The target was the Holliday junction resolvase RuvX from Acinetobacter.

Target sequence: MKVIGFRSGSKSIRFAILEKNGENISLINSDKENELKIPITIKSEEDQIDWVYCEIERILRQNSNTDKIVVKMAEFTRSDTKVKRLISYFDAVILLNAKKANKEVTTKLYSQIGIKRMDVKEKSEAICGKTKQKWDEQIADAIYVAYSEF

Starting binder sequence: SEFERVFRELVAKMDPENRRALEREARRLMQEGKAALDDFLEQASDLMDANDVDSDELYRAAQRWVEQQ

A model of the two together, with the target as the first chain:
């Protein structure tokens, strides 16, 4: 079984590709591309959304044998911000891409995957090790949300 | 306080709009204490990532500050 986890930020989307073979779960992109960083030259929201759509489509096409897609959704907060709106837009783009690719897709909060923000980096590292290209909390979110599907 | 020092150093690296948003949330944290901690950490995570600022030091400083209240 192969699962892609996504975690959107307002400036980039992190992703982790996990595969279970027998009892073993491995991070396929541990030393490969794991961040879709929006070029700073793309200024408008509509152009950023278009760029993200094309990049997510590419990731799904390059991993066409994926069984499930899962998005770590940003937690609810009292205040709305432009940053949180952009994150929501990019999450919607991921959902749309998954639908167009006929892939099962879901979204999850930390409570739905049984973890606290403060623990996610340690837990994801224990499962998969640190990734080589980008390692941060959002990469750990992408790993753990994918792990939660197994 | 350590929290105030860490906060000022980190938000100085942020775009003005994002800094003002996080400053508002920090004032709320200082007024409400533990009740506002989770909301503050969630806002800080997204706003600081938007500015390529690592938030781990701020998380620890905020937790320690709340525990001392």
């Amino acid at each position: 079984m192969k699962v892609i986890g996504f975690r959107s930020g307002s400036k980039s989307i992190r992703f982790a590709i996990l595969e279970k073979n027998g009892e073993n779960i491995s991070l396929i992109n541990s030393d490969k591309e794991n961040e879709l960083k929006i070029p700073i030259t793309i200024k408008s929201e509509e152009d950023q959304i278009d760029w993200v759509y094309c990049e997510i489509e590419r990731i799904l096409r390059q991993n066409s044998n994926t069984d499930k897609i899962v998005v770590k959704m940003a937690e609810f907060t009292r205040s709305d911000t432009k940053v949180k709106r952009l994150i929501s837009y990019f999450d919607a783009v991921i959902l749309l891409n998954a639908k167009k690719a006929n892939k099962e897709v879901t979204t999850k909060l930390y409570s739905q995957i049984g973890i606290k923000r403060m623990d996610v980096k340690e837990k994801s590292e224990a499962i998969c090790g640190k990734t080589k290209q980008k390692w941060d909390e959002q990469i750990a979110d992408a790993i753990y949300v994918a792990y939660s599907e197994f | 306080s350590e929290f105030e020092r860490v906060f000022r150093e980190l938000v100085a690296k942020m775009d003005p709009e994002n800094r003002r948003a996080l400053e508002r949330e920090a004032r709320r944290l200082m007024q409400e204490g533990k009740a506002a901690l989770d909301d503050f950490l969630e806002q800080a995570s997204d706003l600081m990532d938007a500015n390529d600022v690592d938030s781990d030091e701020l998380y620890r400083a905020a937790q320690r500050w709340v525990e001392q209240q």

All structures and binding changes described here were predicted by computation rather than observed in experiments.

## Mutant 1: S45->A

Binder S45, in helix 3, hydrogen-bonded to target R117 and E137. Placed in the parent sequence, S45->A left predicted binding about where it was. Alanine only grazed those residues, while binder E42 gained packing against R117. The hydroxyl apparently contributed little on balance.

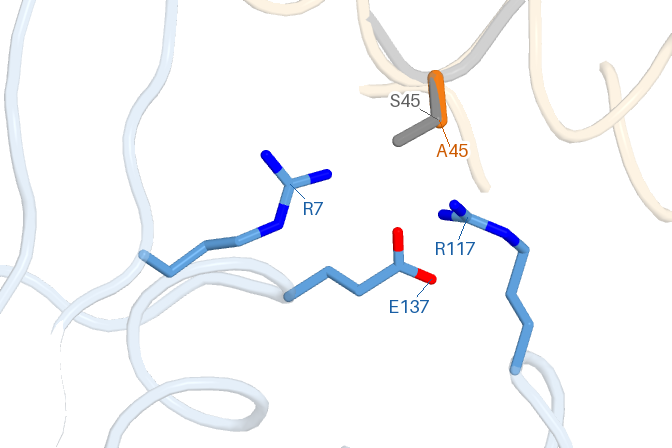
S45->A near target R7, R117 and E137, with the old side chain in gray, the new one in orange and target residues in blue. Dashes in these pictures mark polar contacts in a single prediction; some don't hold up in repeat predictions, and the text doesn't count them.

## Mutant 2: Q43->R

Binder Q43, in helix 3, lay against target T77 and hydrogen-bonded to it and to the S79 backbone. With Q43->R, predicted affinity fell sharply. Arginine still reached T77 and S79, but contacts around it were reshuffled, and binder E25 lost its bond to S79. A positive charge was probably unwelcome so near target K84.

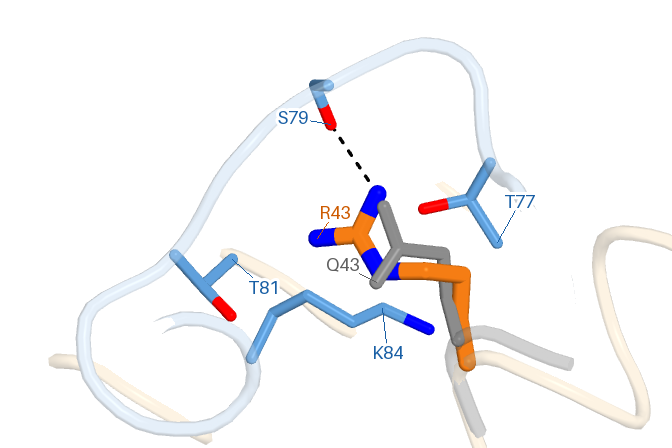
Q43->R with target T77, S79, T81 and K84.

## Mutant 3: A21->S

Binder A21, in helix 2, had no lasting contact with the target. The A21->S mutant was predicted to bind about as tightly as the parent sequence. Serine found no partner either, which likely explained the indifference.

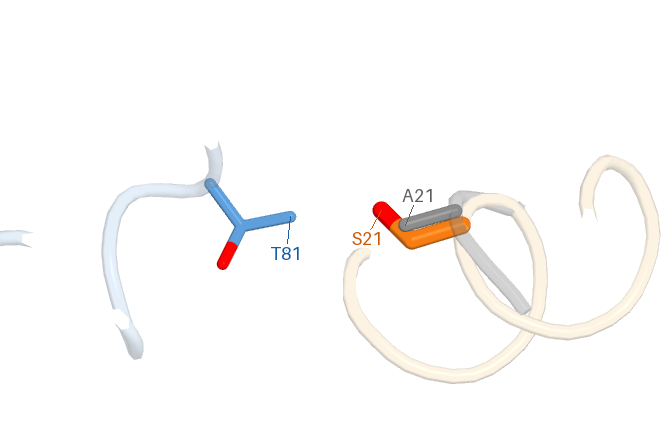
A21->S with target T81.

## Mutant 4: Q63->E

Binder Q63, in helix 4, rested against target M118. Compared with the parent sequence, Q63->E was predicted to leave binding essentially unchanged. Glutamate, nearly identical in shape, kept the contact, suggesting that shape mattered more here than charge.

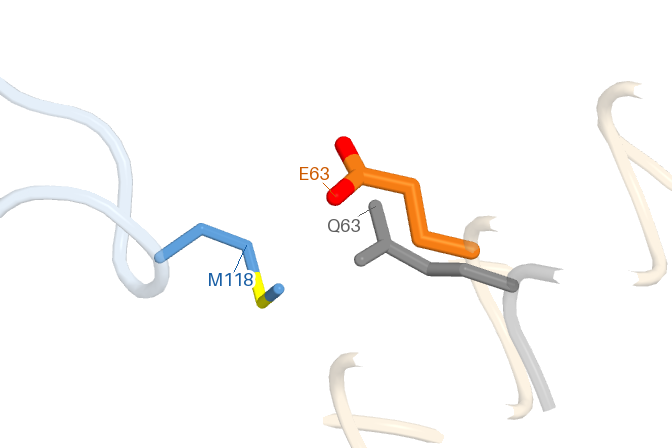
Q63->E with target M118.

## Mutant 5: E42->Q

Binder E42, in helix 3, lay against target E75 and formed a salt bridge with R117. The predicted effect of E42->Q on binding was neutral. Glutamine hydrogen-bonded to R117 and touched E75 and T77, although binder D46 lost its bridge to target K84. In this parent sequence, a neutral polar group seemed an adequate substitute.

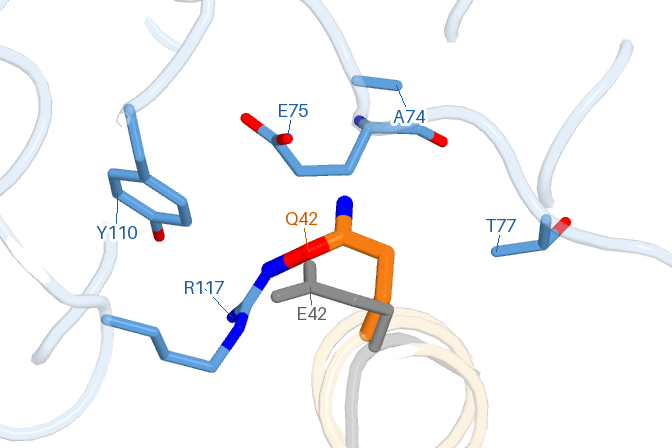
E42->Q with target A74, E75, T77, Y110 and R117.

## Mutant 6: Q43->M

Binder Q43 held target T77 through packing and a hydrogen bond, and also bonded to the S79 backbone. Introducing Q43->M shifted predicted binding favorably, and this mutant became the parent sequence. Methionine gave up the hydrogen bonds and settled against T77 and K84. Threonine's methyl group and lysine's hydrocarbon stem offer nonpolar surface, which probably suited a flexible, uncharged side chain better than glutamine or arginine.

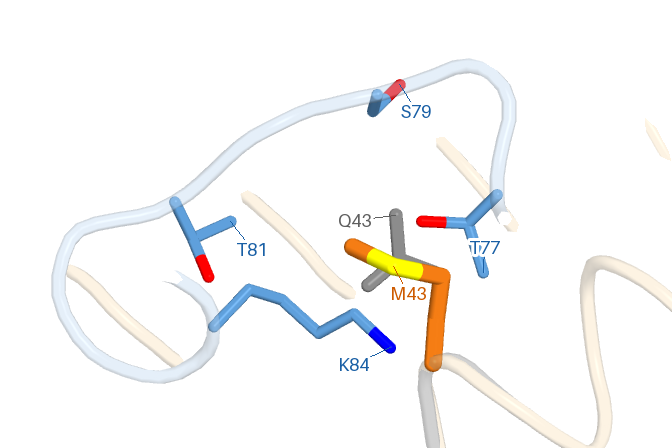
Q43->M with target T77, S79, T81 and K84.

## Mutant 7: D46->L

Binder D46, in helix 3, formed salt bridges with target R7 and K84 and pressed against K84 and I87. Predicted affinity rose with D46->L, and the swap was carried forward alongside M43. Leucine retained the packing without the bridges, and binder E42 gained contact with target A74. Burying a carboxylate means stripping away its water, a cost that salt bridges do not always repay. Beside I87, a hydrophobic side chain was likely the better bargain.

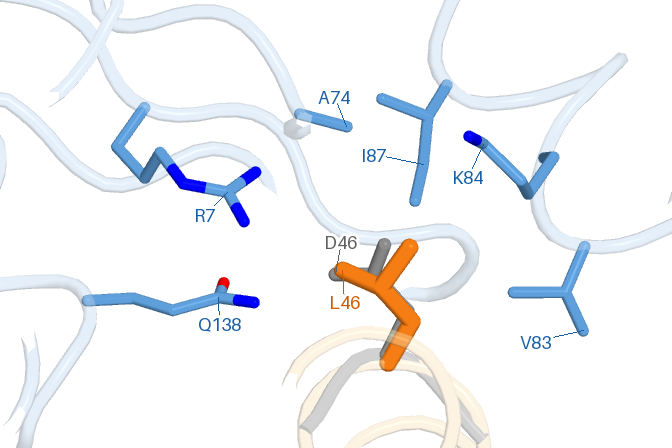
D46->L with target R7, A74, V83, K84, I87 and Q138.

## Mutant 8: L10->F

Binder L10, in helix 1, made no persistent contact with the target. The L10->F mutant was predicted to bind more loosely than the parent sequence. Phenylalanine also stayed clear of the target, so the contacts offered no explanation. The larger ring may have disturbed the binder's own packing.

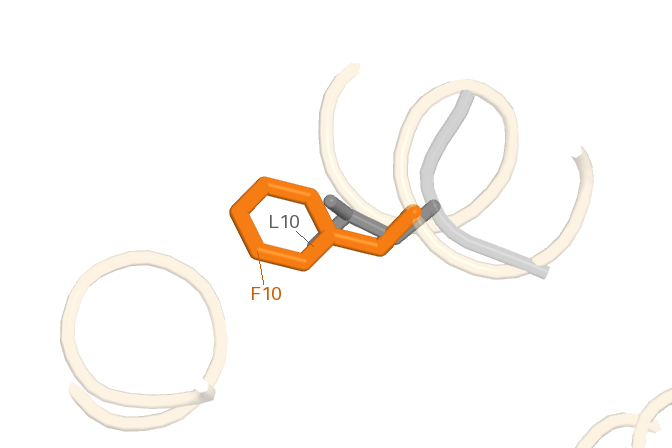
L10->F, with no target residue close enough to be drawn.

## Mutant 9: E42->N

Binder E42 now touched target A74, E75 and T77, hydrogen-bonded to the E75 backbone and bridged to R117. Relative to the parent sequence, E42->N was predicted to give a binder of much the same strength. The shorter asparagine bonded to R117 and the F76 backbone. Binder M43 lost contact with target K84 while L46 gained A74, so gains and losses may have cancelled.

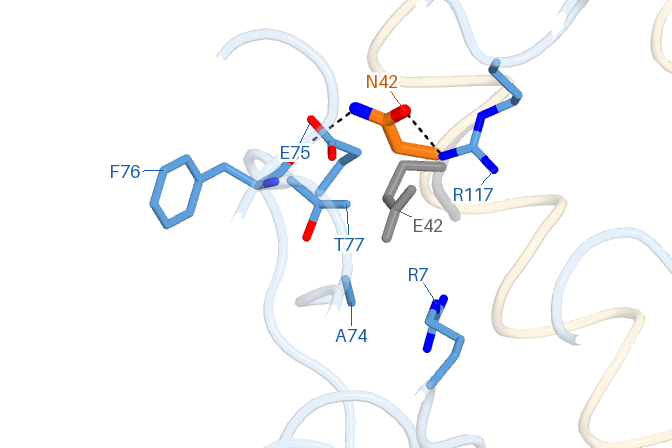
E42->N with target R7, A74, E75, F76, T77 and R117.

## Mutant 10: D49->H

Binder D49, in helix 3, formed a salt bridge with target R14 and a hydrogen bond with Q138, but sat near the similarly charged D136. The predicted effect of D49->H was favorable, and H49 joined M43 and L46 in the parent sequence. Histidine lay against D136, E137 and Q138, while binder D52 took over the bridge to R14. Relief of repulsion and the ring's packing probably outweighed the hydrogen bonds lost here and elsewhere.

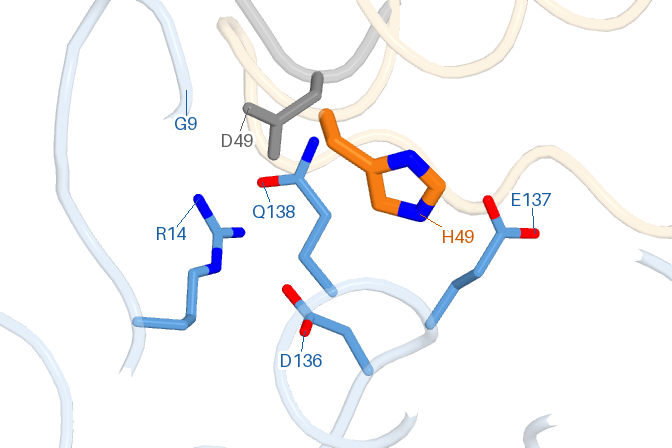
D49->H with target G9, R14, D136, E137 and Q138.

## Mutant 11: E32->A

Binder E32, in helix 2, formed a salt bridge with target R78. In the parent sequence, E32->A left predicted binding roughly where it stood. Alanine made no lasting contact, and binder R28 regained a hydrogen bond to target S79. The bridge may have been dispensable because binder D39 also paired with R78.

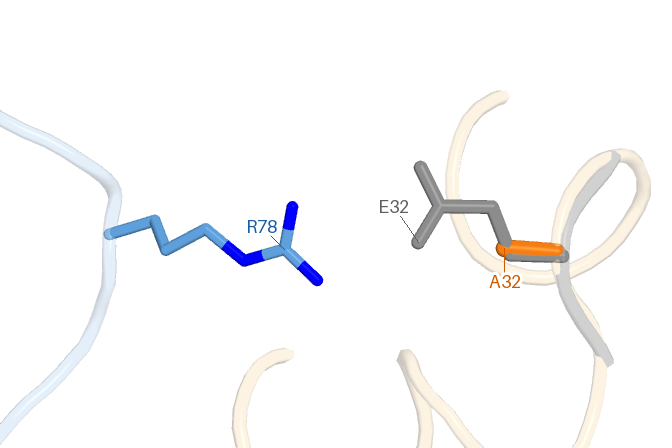
E32->A with target R78.

## Mutant 12: L41->Q

Binder L41, in helix 3, leaned on target M118. With L41->Q, predicted affinity dropped steeply. Glutamine scarcely reached R117 or M118, and binder M43 lost contact with target S79. A polar amide was probably a poor partner for methionine, and losing the leucine may also have loosened the binder's helical packing.

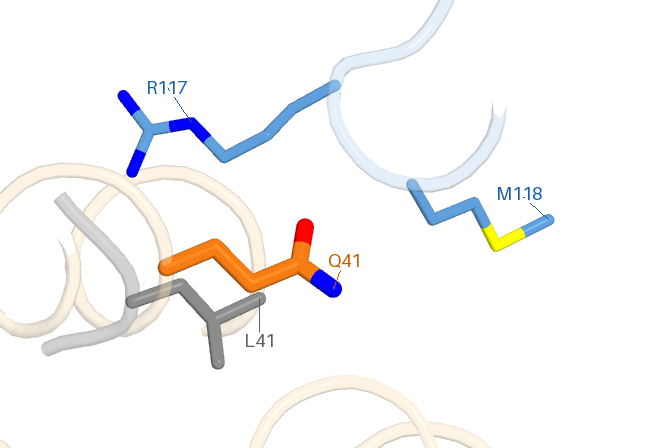
L41->Q with target R117 and M118.

## Mutant 13: E42->Q with M43, L46 and H49

Binder E42 lay against target A74, E75, T77 and R117, keeping its salt bridge to R117 and its bond to the E75 backbone. This time, the E42->Q mutant was predicted to bind far more loosely than the parent sequence. Glutamine hydrogen-bonded to R117 but lost the bridge, the backbone bond and the A74 contact, and binder M43 slipped off target K84.

Glutamine had been tolerated at the start, and asparagine while D49 remained. With both D46 and D49 replaced, the charge at position 42 may have become more important. A swap that was harmless in one sequence was not necessarily harmless in its descendants.

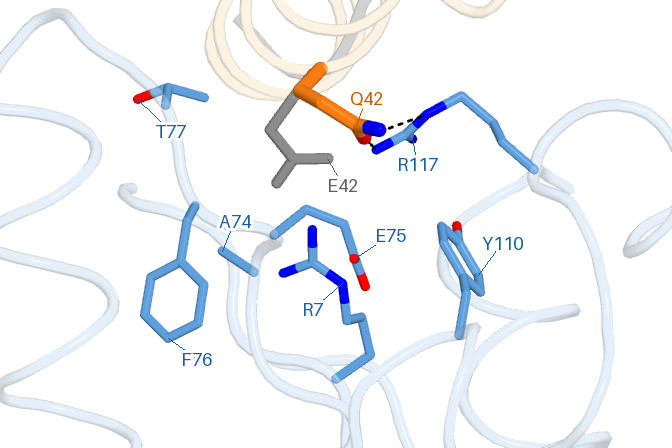
E42->Q with target R7, A74, E75, F76, T77, Y110 and R117.

## Mutant 14: S45->Q

Binder S45 now hydrogen-bonded only to target E137. Against the parent sequence, S45->Q was predicted to make a poorer binder. Yet glutamine bonded to R7, Y110 and E137, and binder S55 also reached E137, so the contacts alone did not explain the loss. Since alanine had been tolerated earlier, the site probably preferred a small residue to extra hydrogen bonds.

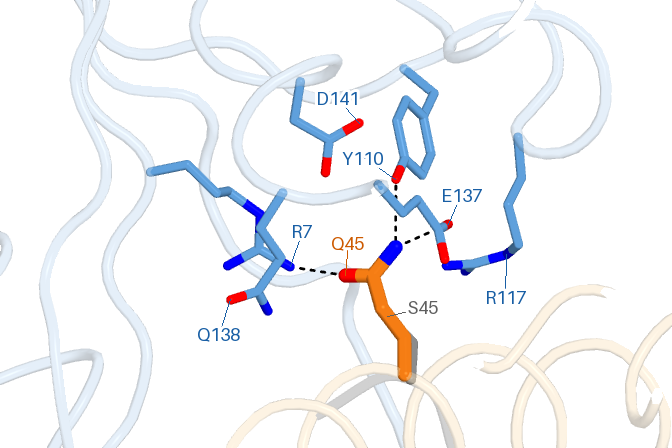
S45->Q with target R7, Y110, R117, E137, Q138 and D141.

## Mutant 15: R28->H

Binder R28, in helix 2, lay against target R78, bringing like charges together. The predicted effect of R28->H on binding was about neutral. Histidine made no lasting target contact, so any relief from repulsion may have been offset by lost packing.

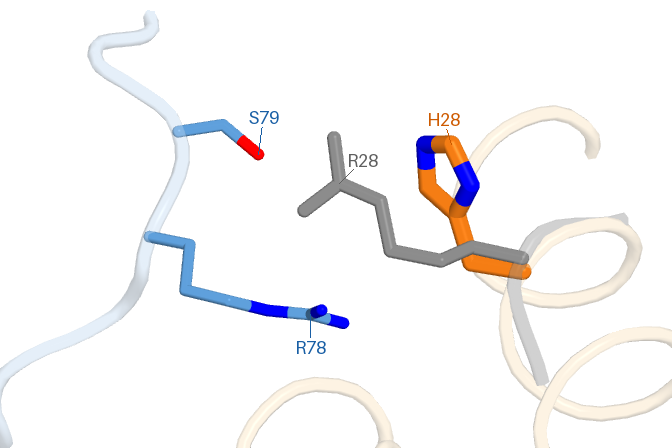
R28->H with target R78 and S79.

## Mutant 16: D52->W

Binder D52, in the loop after helix 3, formed salt bridges with target R14, K37 and K134, although E35 and D136 were also near. Placed in the parent sequence, D52->W shifted predicted binding very unfavorably. The mutant could not be placed reliably on the target, leaving its contacts unknown. A bulky, neutral ring was presumably ill suited to this cluster of charges.

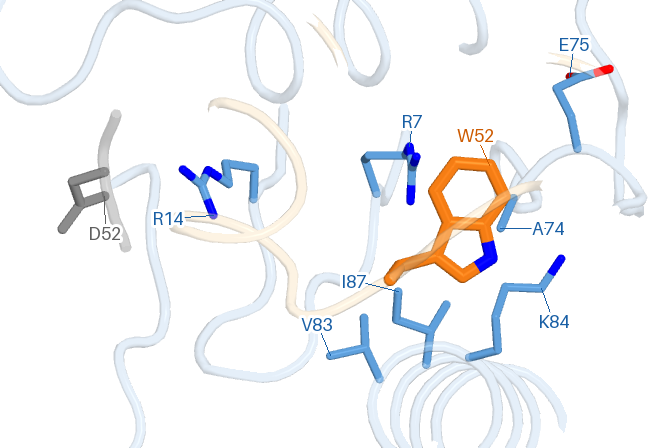
D52->W, laid onto the parent's pose, with target R7, R14, A74, E75, V83, K84 and I87.

## Mutant 17: D56->I

Binder D56, in helix 4, formed a salt bridge with target K121 and sat near the acidic E137. Predicted affinity went far down with D56->I. No trustworthy binding arrangement emerged, so the cause was uncertain. Isoleucine could not pair with K121, and that loss may have outweighed any relief near E137.

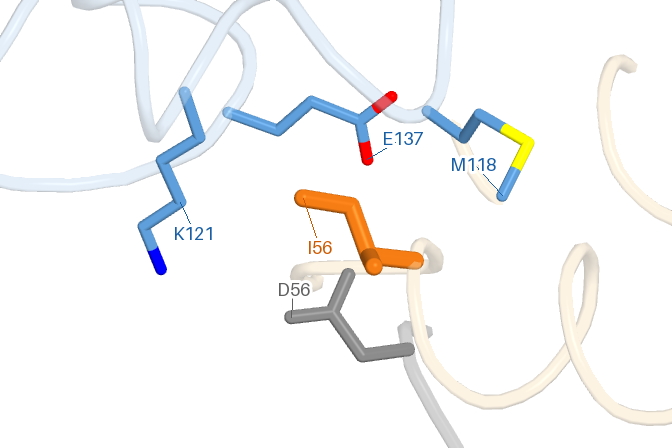
D56->I with target M118, K121 and E137.

## What the predictions favored

The best design carried Q43->M, D46->L and D49->H. It was predicted to bind far better than the starting binder, with a confidently modelled interface.

Final binder sequence: SEFERVFRELVAKMDPENRRALEREARRLMQEGKAALDDFLEMASLLMHANDVDSDELYRAAQRWVEQQ

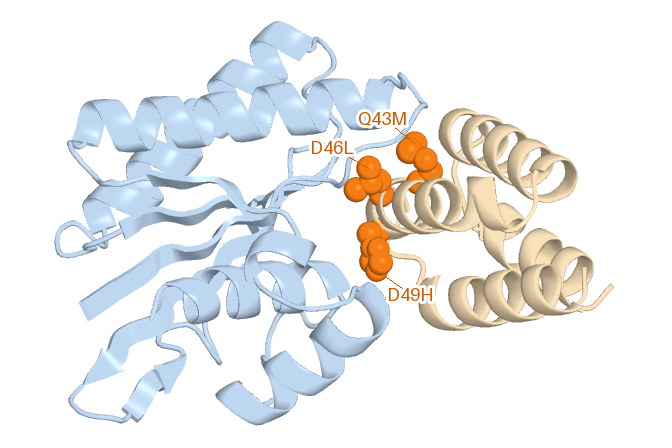
The final complex, with the target in pale blue, the binder in pale orange and side chains that differ from the start as orange spheres.

Binder helix 3 carried most of the interface, and the predictions favored nonpolar side chains along its middle. These were leucine at 41 against target M118, methionine at 43 against T77, S79, T81 and K84, and leucine at 46 against A74, K84 and I87. Histidine at 49 was preferred to aspartate beside target D136, and position 45 appeared best kept small.

Around this center, the predictions favored keeping acidic binder residues opposite basic target residues: E42 facing R117, D52 facing R14, K37 and K134, and D56 facing K121. Binder D39, L47 and Y59 also made contacts but were never varied, while positions 21, 28, 32 and 63 tolerated the swaps tried.

The predictions argued against arginine at 43, glutamine at 41 or 45, phenylalanine at 10, and hydrophobic replacements for D52 or D56. Glutamine at 42 was also one to avoid once M43, L46 and H49 were in place.